Antibody Fv substitutions against the putative HNH nuclease YajD

This site on YajD, a putative HNH nuclease from Bacillales, mixes leucine, valine and proline with charged and amide side chains. A binder has to cover the nonpolar surface while leaving the neighbouring polar groups either hydrogen-bonded or open to water. All structures and binding effects here are computed, and none is measured.

Target sequence: MNKKPKRPCGYPLCPELTEGSYCQVHQQQTVRQYDRQAREPKFVAFYKSSAWLSTRQAALNRDNHLCQHCLKEQQLRPAAMVHHIQEVRKAWELRLQLDNLVSLCDACHNKIHGNA

Starting Fv: VH: EVQLVESGGGLVQPGGSLRLSCAASGFTFSNAFMNWVRQAPGKGLEWVGEIINGYPEDTTHYAESVKGRFTISRDDSKNSLYLQMNSLKTEDTAVYYCARTTINVLSPDHITVGIDPWGQGTTVTVSS VL: DIVMTQTPLSLSVTPGQPASISCKSSQSLQYSKGNYRLNWVLQKPGQSPQRLIYEASIRASGVPDRFSGSGSGTDFTLKISRVEAEDVGVYYCMQLLRLYTFGQGTKLEIK

Predicted starting complex, target first:
Amino acid sequence: MNKKPKRPCGYPLCPELTEGSYCQVHQQQTVRQYDRQAREPKFVAFYKSSAWLSTRQAALNRDNHLCQHCLKEQQLRPAAMVHHIQEVRKAWELRLQLDNLVSLCDACHNKIHGNA
Amino acid sequence: EVQLVESGGGLVQPGGSLRLSCAASGFTFSNAFMNWVRQAPGKGLEWVGEIINGYPEDTTHYAESVKGRFTISRDDSKNSLYLQMNSLKTEDTAVYYCARTTINVLSPDHITVGIDPWGQGTTVTVSS
Amino acid sequence: DIVMTQTPLSLSVTPGQPASISCKSSQSLQYSKGNYRLNWVLQKPGQSPQRLIYEASIRASGVPDRFSGSGSGTDFTLKISRVEAEDVGVYYCMQLLRLYTFGQGTKLEIK
Repeated sequence: MNKKPKRPCGYPLCPELTEGSYCQVHQQQTVRQYDRQAREPKFVAFYKSSAWLSTRQAALNRDNHLCQHCLKEQQLRPAAMVHHIQEVRKAWELRLQLDNLVSLCDACHNKIHGNA
Repeated sequence: EVQLVESGGGLVQPGGSLRLSCAASGFTFSNAFMNWVRQAPGKGLEWVGEIINGYPEDTTHYAESVKGRFTISRDDSKNSLYLQMNSLKTEDTAVYYCARTTINVLSPDHITVGIDPWGQGTTVTVSS
Repeated sequence: DIVMTQTPLSLSVTPGQPASISCKSSQSLQYSKGNYRLNWVLQKPGQSPQRLIYEASIRASGVPDRFSGSGSGTDFTLKISRVEAEDVGVYYCMQLLRLYTFGQGTKLEIK
């Protein structure tokens, strides 16, 4: 009765030994990454659309090109992006609604996703 | 031409209330940052407070000397800024100016901030 | 609150001579490398305040080049290379980093 030898996870610098190509954590990451790419053609097209670019500019203009989360903390920092309060994949109908958009710097945007 | 015109000043007794107005023209008022600044007779300039355009809602900040007694508000449909002054004290006697904060985002690391224009001022006298 | 301290509080200057006004803040006014939230404002007799200098060193539109601002961190200076009669008034430094505050003002008079 032969056991398969375990090998290091294929993810760079991961020390976990596994019978597959990736450990459970990094296999999960790989599956999520692939699944997003296969489902993204609609969203890729949206983020390139003229409708989005116009709406994004309207949100930036409304927000004075400033990060709105930093502004609440009495700090002036340029916006780097426009964030969908409700994600486009969860609320497609709200994708172009100014009330669903807020201008953020990268640091504040990362905090939102880092806490998720 | 960018203009700010204050009104509503007058004589009021201590403990009384007064509402100042500032009419704005020549710029987009709805996304502007606005200030109230006062100057007591023979004294220097003292910042009173601000209203900052923000999303989803505007925020206000006040100098400690007026916090809890003064309220700044705006009506974008009338291009008007307001200062509601309650529980007035004799030390609130001053000329009150409205002024706009001018913000220019030049680059990711360079935002210039200035304060102009200023209105002509309206006089508030708090006296028995 | 950021405390702004001006010196002198009064200047009397012969026309054509230079003037210099110091402004010190209780904490740094730097918001990015080399950039500071410091303005200079002039109030001429009987008039509303007007902007002279923003960002410590940038002249506002229409301000003569005899006015210059300099400084960094907590120490700032307004210089007038050659004072003219229309320069009389009270000069204020103002920080715009947080909960804006003014210096006490420097009254400039002509001898």

Numbering runs sequentially along each chain and follows no antibody scheme. At the start, heavy-chain F33 lies against target L66 and L71, and heavy-chain I52 also meets L71. Heavy-chain Y55 contacts target R62, Q68, D99 and V102, while heavy-chain V105 and I111 together cover target H65 and L76 through P78. Hydrogen bonds join the heavy-chain N31 backbone to target N64, and heavy-chain H61 to target Q74. Each mutant is compared with its parent, the best design up to that point.

1. Heavy-chain F33D + N53P is computed to be strongly unfavorable. No reliable pose emerges, so the new contacts are unknown. In the parent, heavy-chain F33 in CDR-H1 covers target L66 and L71, whereas N53 in CDR-H2 only grazes the site. Placing a carboxylate beside leucines is a plausible cost, though the substitutions are not separated.

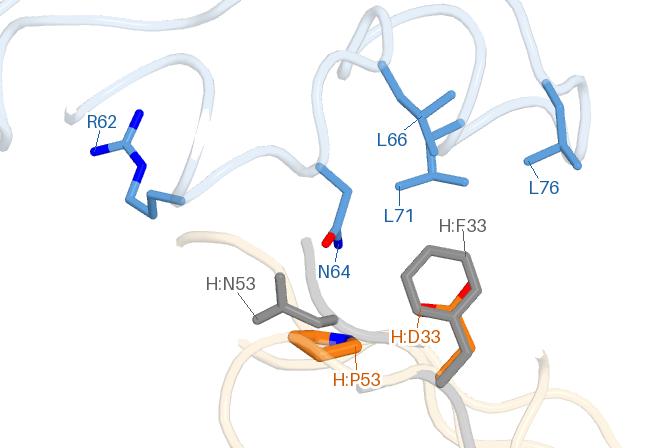
Heavy-chain F33D + N53P on the parent's pose, with old side chains gray, new ones orange, and target R62, N64, L66, L71 and L76 blue. Throughout, dashed lines are the polar contacts of just the one model drawn; a bond that most other predictions lack is treated as absent in the text.

2. Heavy-chain Y55L + V105F is expected to hurt badly. The mutant cannot be placed with confidence. Leucine lacks the ring and hydroxyl that this CDR-H2 tyrosine brings to target R62, Q68, D99 and V102, and phenylalanine in CDR-H3 may fit target H65 and P78 less well than valine.

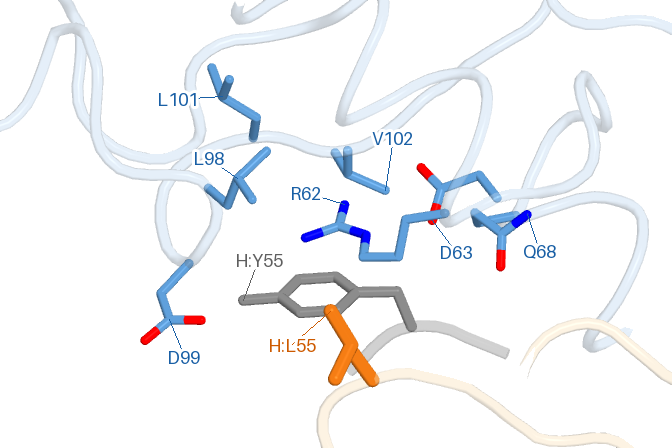
Heavy-chain Y55L on the parent's pose, near target R62, Q68, D99 and V102.

3. For heavy-chain G54Q + V105H, the computed effect is strongly unfavorable. The binding mode is again uncertain. Glutamine adds a long polar group where CDR-H2 skims target Q68 and L71, and histidine replaces a compact hydrophobe beside target H65 and P78. Either could be responsible.

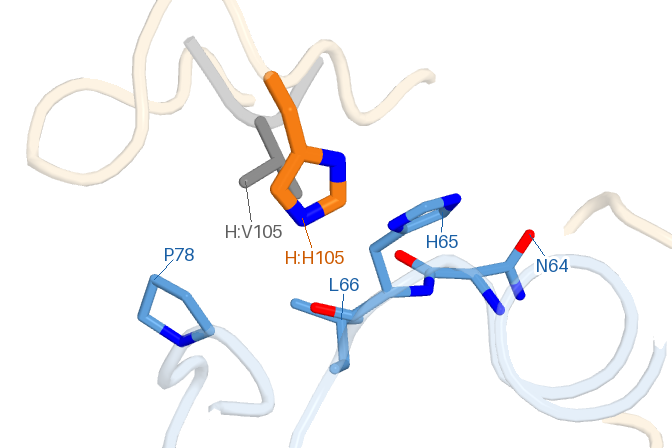
Heavy-chain V105H on the parent's pose, with target N64, H65, L66 and P78.

4. Heavy-chain N31T + G54V is computed to be favorable and becomes the parent. Threonine in CDR-H1 keeps the backbone hydrogen bond to target N64 and adds contact with R62. Valine rests against target L71 and K72, where glycine offered almost nothing. Both short branched side chains appear to fill unused space, so neither takes sole credit.

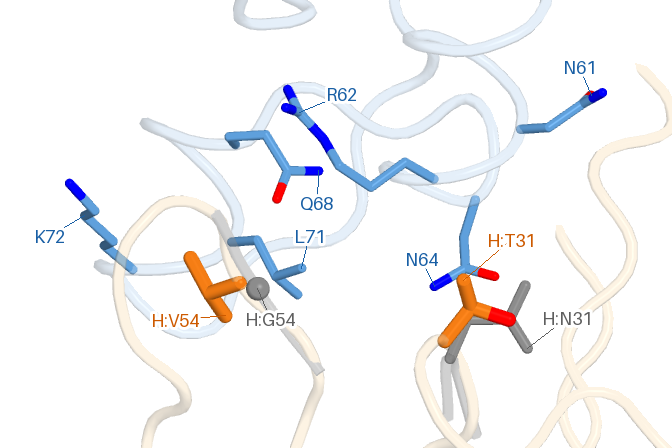
Heavy-chain N31T + G54V with target R62, N64, L71 and K72.

5. Heavy-chain N53P + D109T is expected to help, and both are carried forward. Proline gives up this parent's hydrogen bond to the target R62 backbone and only brushes N64, Q68 and L71. Heavy-chain position 109 in CDR-H3 has no lasting contact before or after. The contacts do not explain the gain, although proline may stiffen CDR-H2.

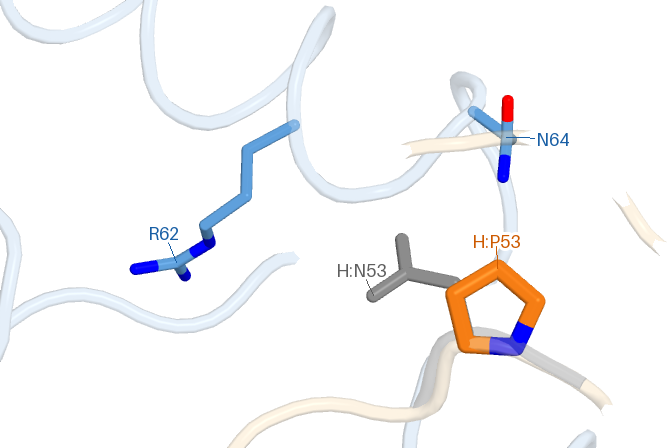
Heavy-chain N53P beside target R62 and N64.

6. Heavy-chain T31Q + P56D is computed to be about neutral, so the parent stays. Glutamine keeps the bond to target N64 and adds one to the N61 backbone, while aspartate in CDR-H2 forms a salt bridge with target K72. However, heavy-chain Y55 loses its contacts with target R62 and D99, which may cancel these gains.

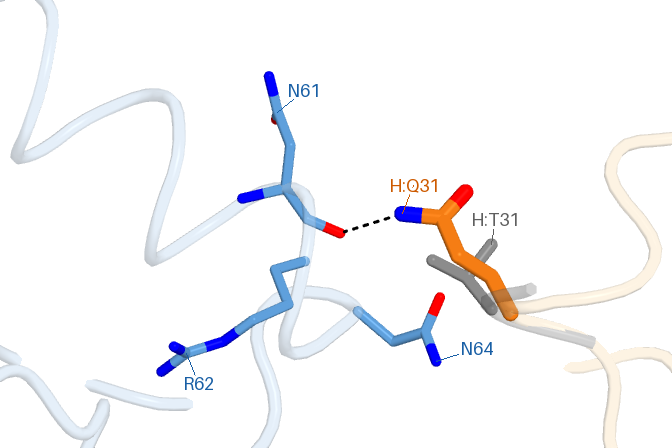
Heavy-chain T31Q with target N61, R62 and N64.

7. Heavy-chain F33M + P53A + S107I + I111L is expected to hurt greatly. Methionine meets target L76 where phenylalanine met L71, and leucine keeps target R77 and P78 but cedes L76 to heavy-chain V113. Alanine and the new isoleucine make little or no contact, and heavy-chain Y55 loses packing against target Q68. Poorer coverage of target L71 is one possible cause.

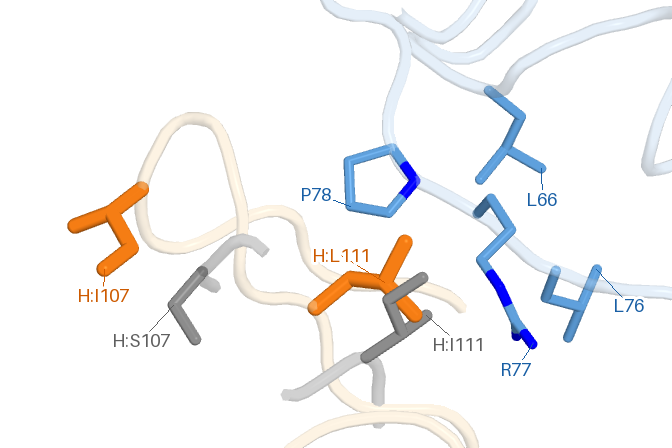
Heavy-chain S107I + I111L with target L66, L76, R77 and P78.

8. Combining heavy-chain T31N + V54I + T112L with light-chain L99K is computed to be unfavorable. Asparagine adds contact with target N64 and a hydrogen bond to the N61 backbone, and isoleucine still meets target L71 and K72. The CDR-H3 and CDR-L3 substitutions make no stable contact. The contacts leave this decline unexplained.

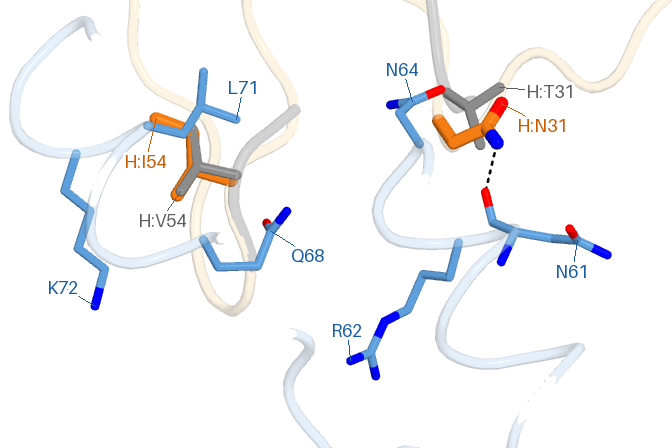
Heavy-chain T31N + V54I with target N61, R62, N64, L71 and K72.

9. Heavy-chain S107A + I111T is computed to be strongly unfavorable. The Fv shifts, with threonine against target H65 and L66 where isoleucine covered L76 through P78, and alanine away from P78. New hydrogen bonds form elsewhere, but heavy-chain T31 loses its bond to target N64, and heavy-chain Y55 its packing against target Q68 and V102. Threonine may be too polar to hold CDR-H3 in place.

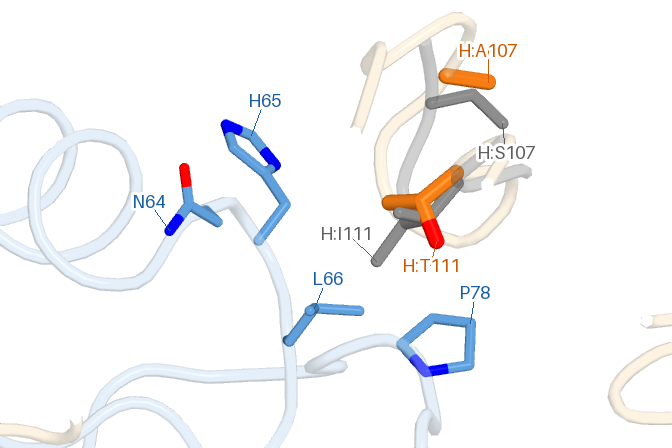
Heavy-chain S107A + I111T near target H65, L66 and P78, with the parent overlaid on the new pose.

10. Together, heavy-chain Y55P + V105A + S107Y + V113K are expected to hurt severely. No dependable pose is found. Proline removes the aromatic ring and backbone NH of a residue that hydrogen-bonds to target Q68 and D99, and alanine offers less surface to target L66 and P78. Tyrosine and lysine add bulk near target P78 and L76, so blame cannot be assigned.

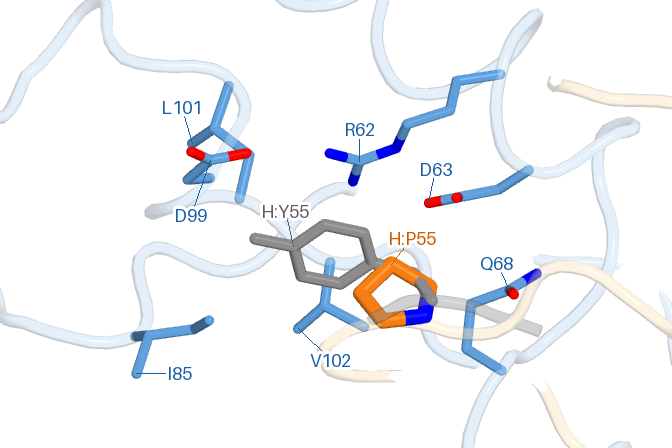
Heavy-chain Y55P with target R62, Q68, D99 and V102.

11. The computed effect of heavy-chain V54G + Y55A is strongly unfavorable. Both positions let go of the target, and the Fv shifts. It gains hydrogen bonds to target K72, but heavy-chain T31, V105 and I111 lose interactions with target N64, P78 and L76, respectively. This CDR-H2 pair probably helps set the whole orientation.

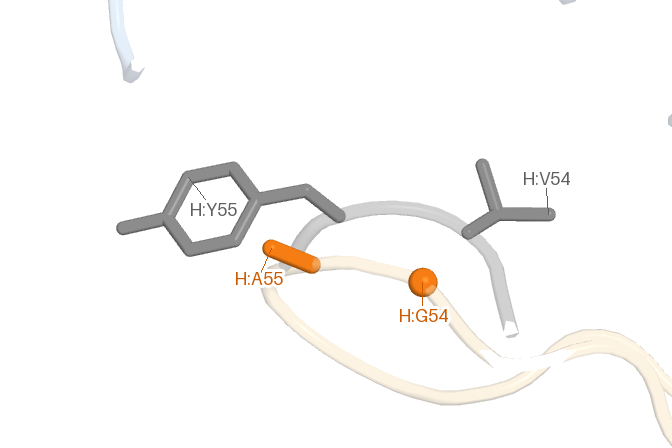
Heavy-chain V54G + Y55A, with the parent overlaid on the new pose and no target residue near enough to draw.

12. Heavy-chain F33S + S107Y is expected to hurt badly. Serine loses the contact with target L71, and tyrosine finds no steady partner. New contacts from heavy-chain E50 and I52 to target Q74, and from heavy-chain V113 to target L76, do not compensate. Loss of the phenyl ring is the likelier cause, though it is not isolated.

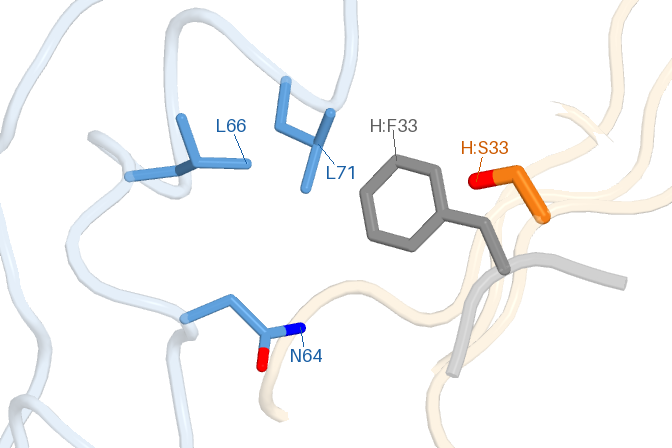
Heavy-chain F33S with target N64, L66 and L71.

13. Heavy-chain D58P + H110T with light-chain K33L + L99K is computed to be favorable, and all four pass into the parent. These positions, in CDR-H2, H3, L1 and L3, make no persistent target contact before or after. An indirect effect on loop shape or charge is possible, but the contacts offer no explanation.

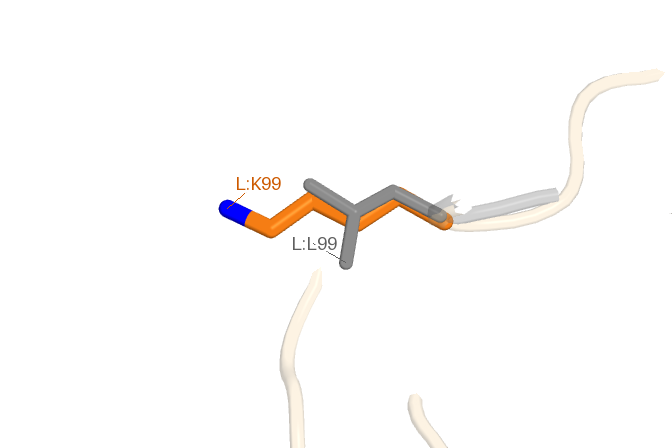
Light-chain L99K, with no target residue near enough to draw.

14. Heavy-chain V54T with light-chain Y31D is expected to make little difference and is not kept. Threonine, similar in shape to valine, preserves contact with target L71 and K72, while the CDR-L1 aspartate stays unengaged. Heavy-chain Y55 gains a backbone hydrogen bond to target K72, and light-chain L33 reaches target R77 and P78, without net predicted benefit.

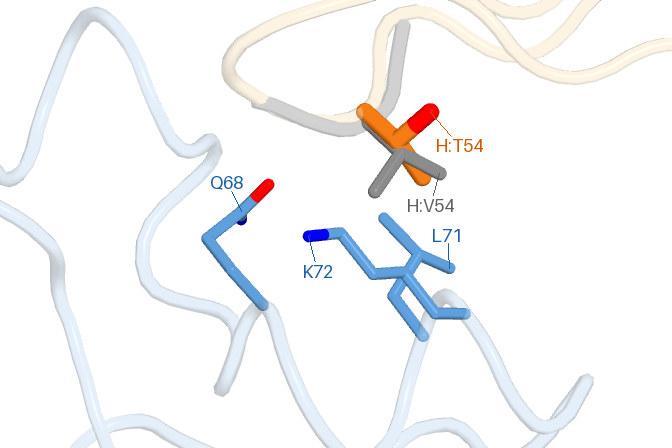
Heavy-chain V54T with target Q68, L71 and K72.

15. Heavy-chain I111V + V113A is computed to be roughly neutral, leaving the parent in place. Valine keeps target L76 and P78 and trades R77 for L66, while alanine still only skims L76. Heavy-chain F33 gains contact with target L66 and L76, perhaps making up for the smaller side chains.

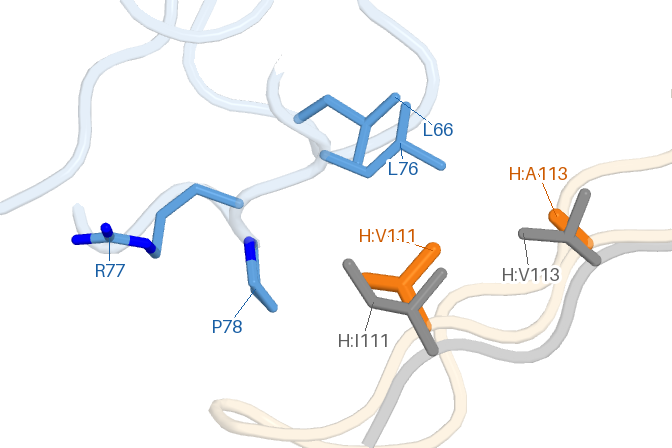
Heavy-chain I111V + V113A with target L66, L76, R77 and P78.

16. Heavy-chain F33Y + Y55V is expected to hurt greatly. The new tyrosine still meets target L71. Valine retains target R62, Q68 and V102 but loses both the packing and the hydrogen bond at D99. That loss may be the cost, as may an added hydroxyl beside target L71.

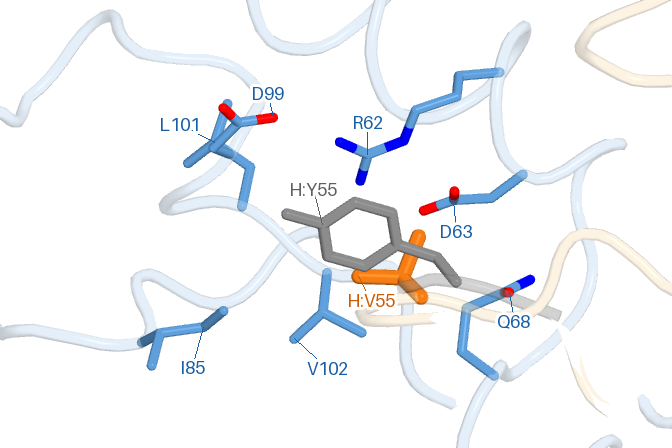
Heavy-chain Y55V with target R62, Q68, D99 and V102.

17. Heavy-chain T31N + F33Y + I111F with light-chain R37Y is computed to be strongly unfavorable. The pose is too uncertain to give contacts. In the parent, heavy-chain I111 covers target L76 through P78 and light-chain R37 grazes L76, so new rings might crowd that patch. The CDR-H1 substitutions near target R62 and L71 could also contribute.

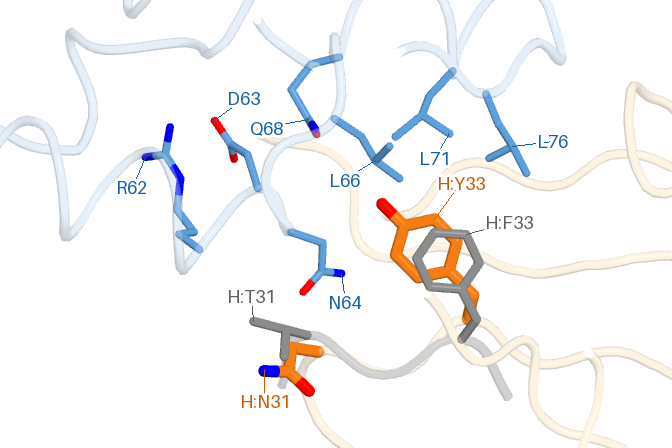
Heavy-chain T31N + F33Y with target R62, N64, L66 and L71.

The best design is mutant 13, with a confidently modelled interface and predicted binding far better than the start. It carries heavy-chain N31T + N53P + G54V + D58P + D109T + H110T and light-chain K33L + L99K.

Final Fv: VH: EVQLVESGGGLVQPGGSLRLSCAASGFTFSTAFMNWVRQAPGKGLEWVGEIIPVYPEPTTHYAESVKGRFTISRDDSKNSLYLQMNSLKTEDTAVYYCARTTINVLSPTTITVGIDPWGQGTTVTVSS VL: DIVMTQTPLSLSVTPGQPASISCKSSQSLQYSLGNYRLNWVLQKPGQSPQRLIYEASIRASGVPDRFSGSGSGTDFTLKISRVEAEDVGVYYCMQLLRKYTFGQGTKLEIK

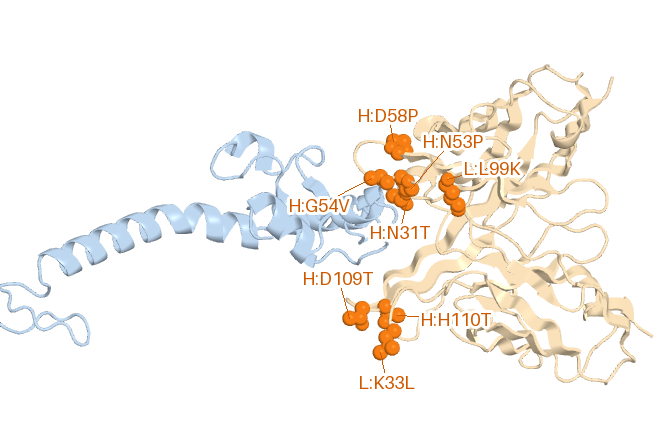
The final complex, with the target pale blue, the binder pale orange and side chains that differ from the start as orange spheres.

The predictions favor a largely nonpolar heavy-chain interface with hydrogen bonds involving backbone atoms. Heavy-chain position 55 is best served by tyrosine, which spans target R62, Q68 and V102 and reaches the D99 backbone. Target L71 is covered by heavy-chain F33, I52 and a small branched residue, valine or threonine, at 54. Heavy-chain T31 suits target R62 and N64, and framework residue H61 of the same chain meets target Q74. Around target L66 and L76 through P78, the favored side chains are aliphatic: heavy-chain I103, V105, and isoleucine or valine at 111.

The predictions disfavor replacing heavy-chain F33, Y55 or V105, or making heavy-chain 111 polar or aromatic, although all this evidence comes from combined substitutions. Added hydrogen bonds or salt bridges bring no dependable predicted gain, whereas loop changes outside the contact surface can help when the main contacts are preserved.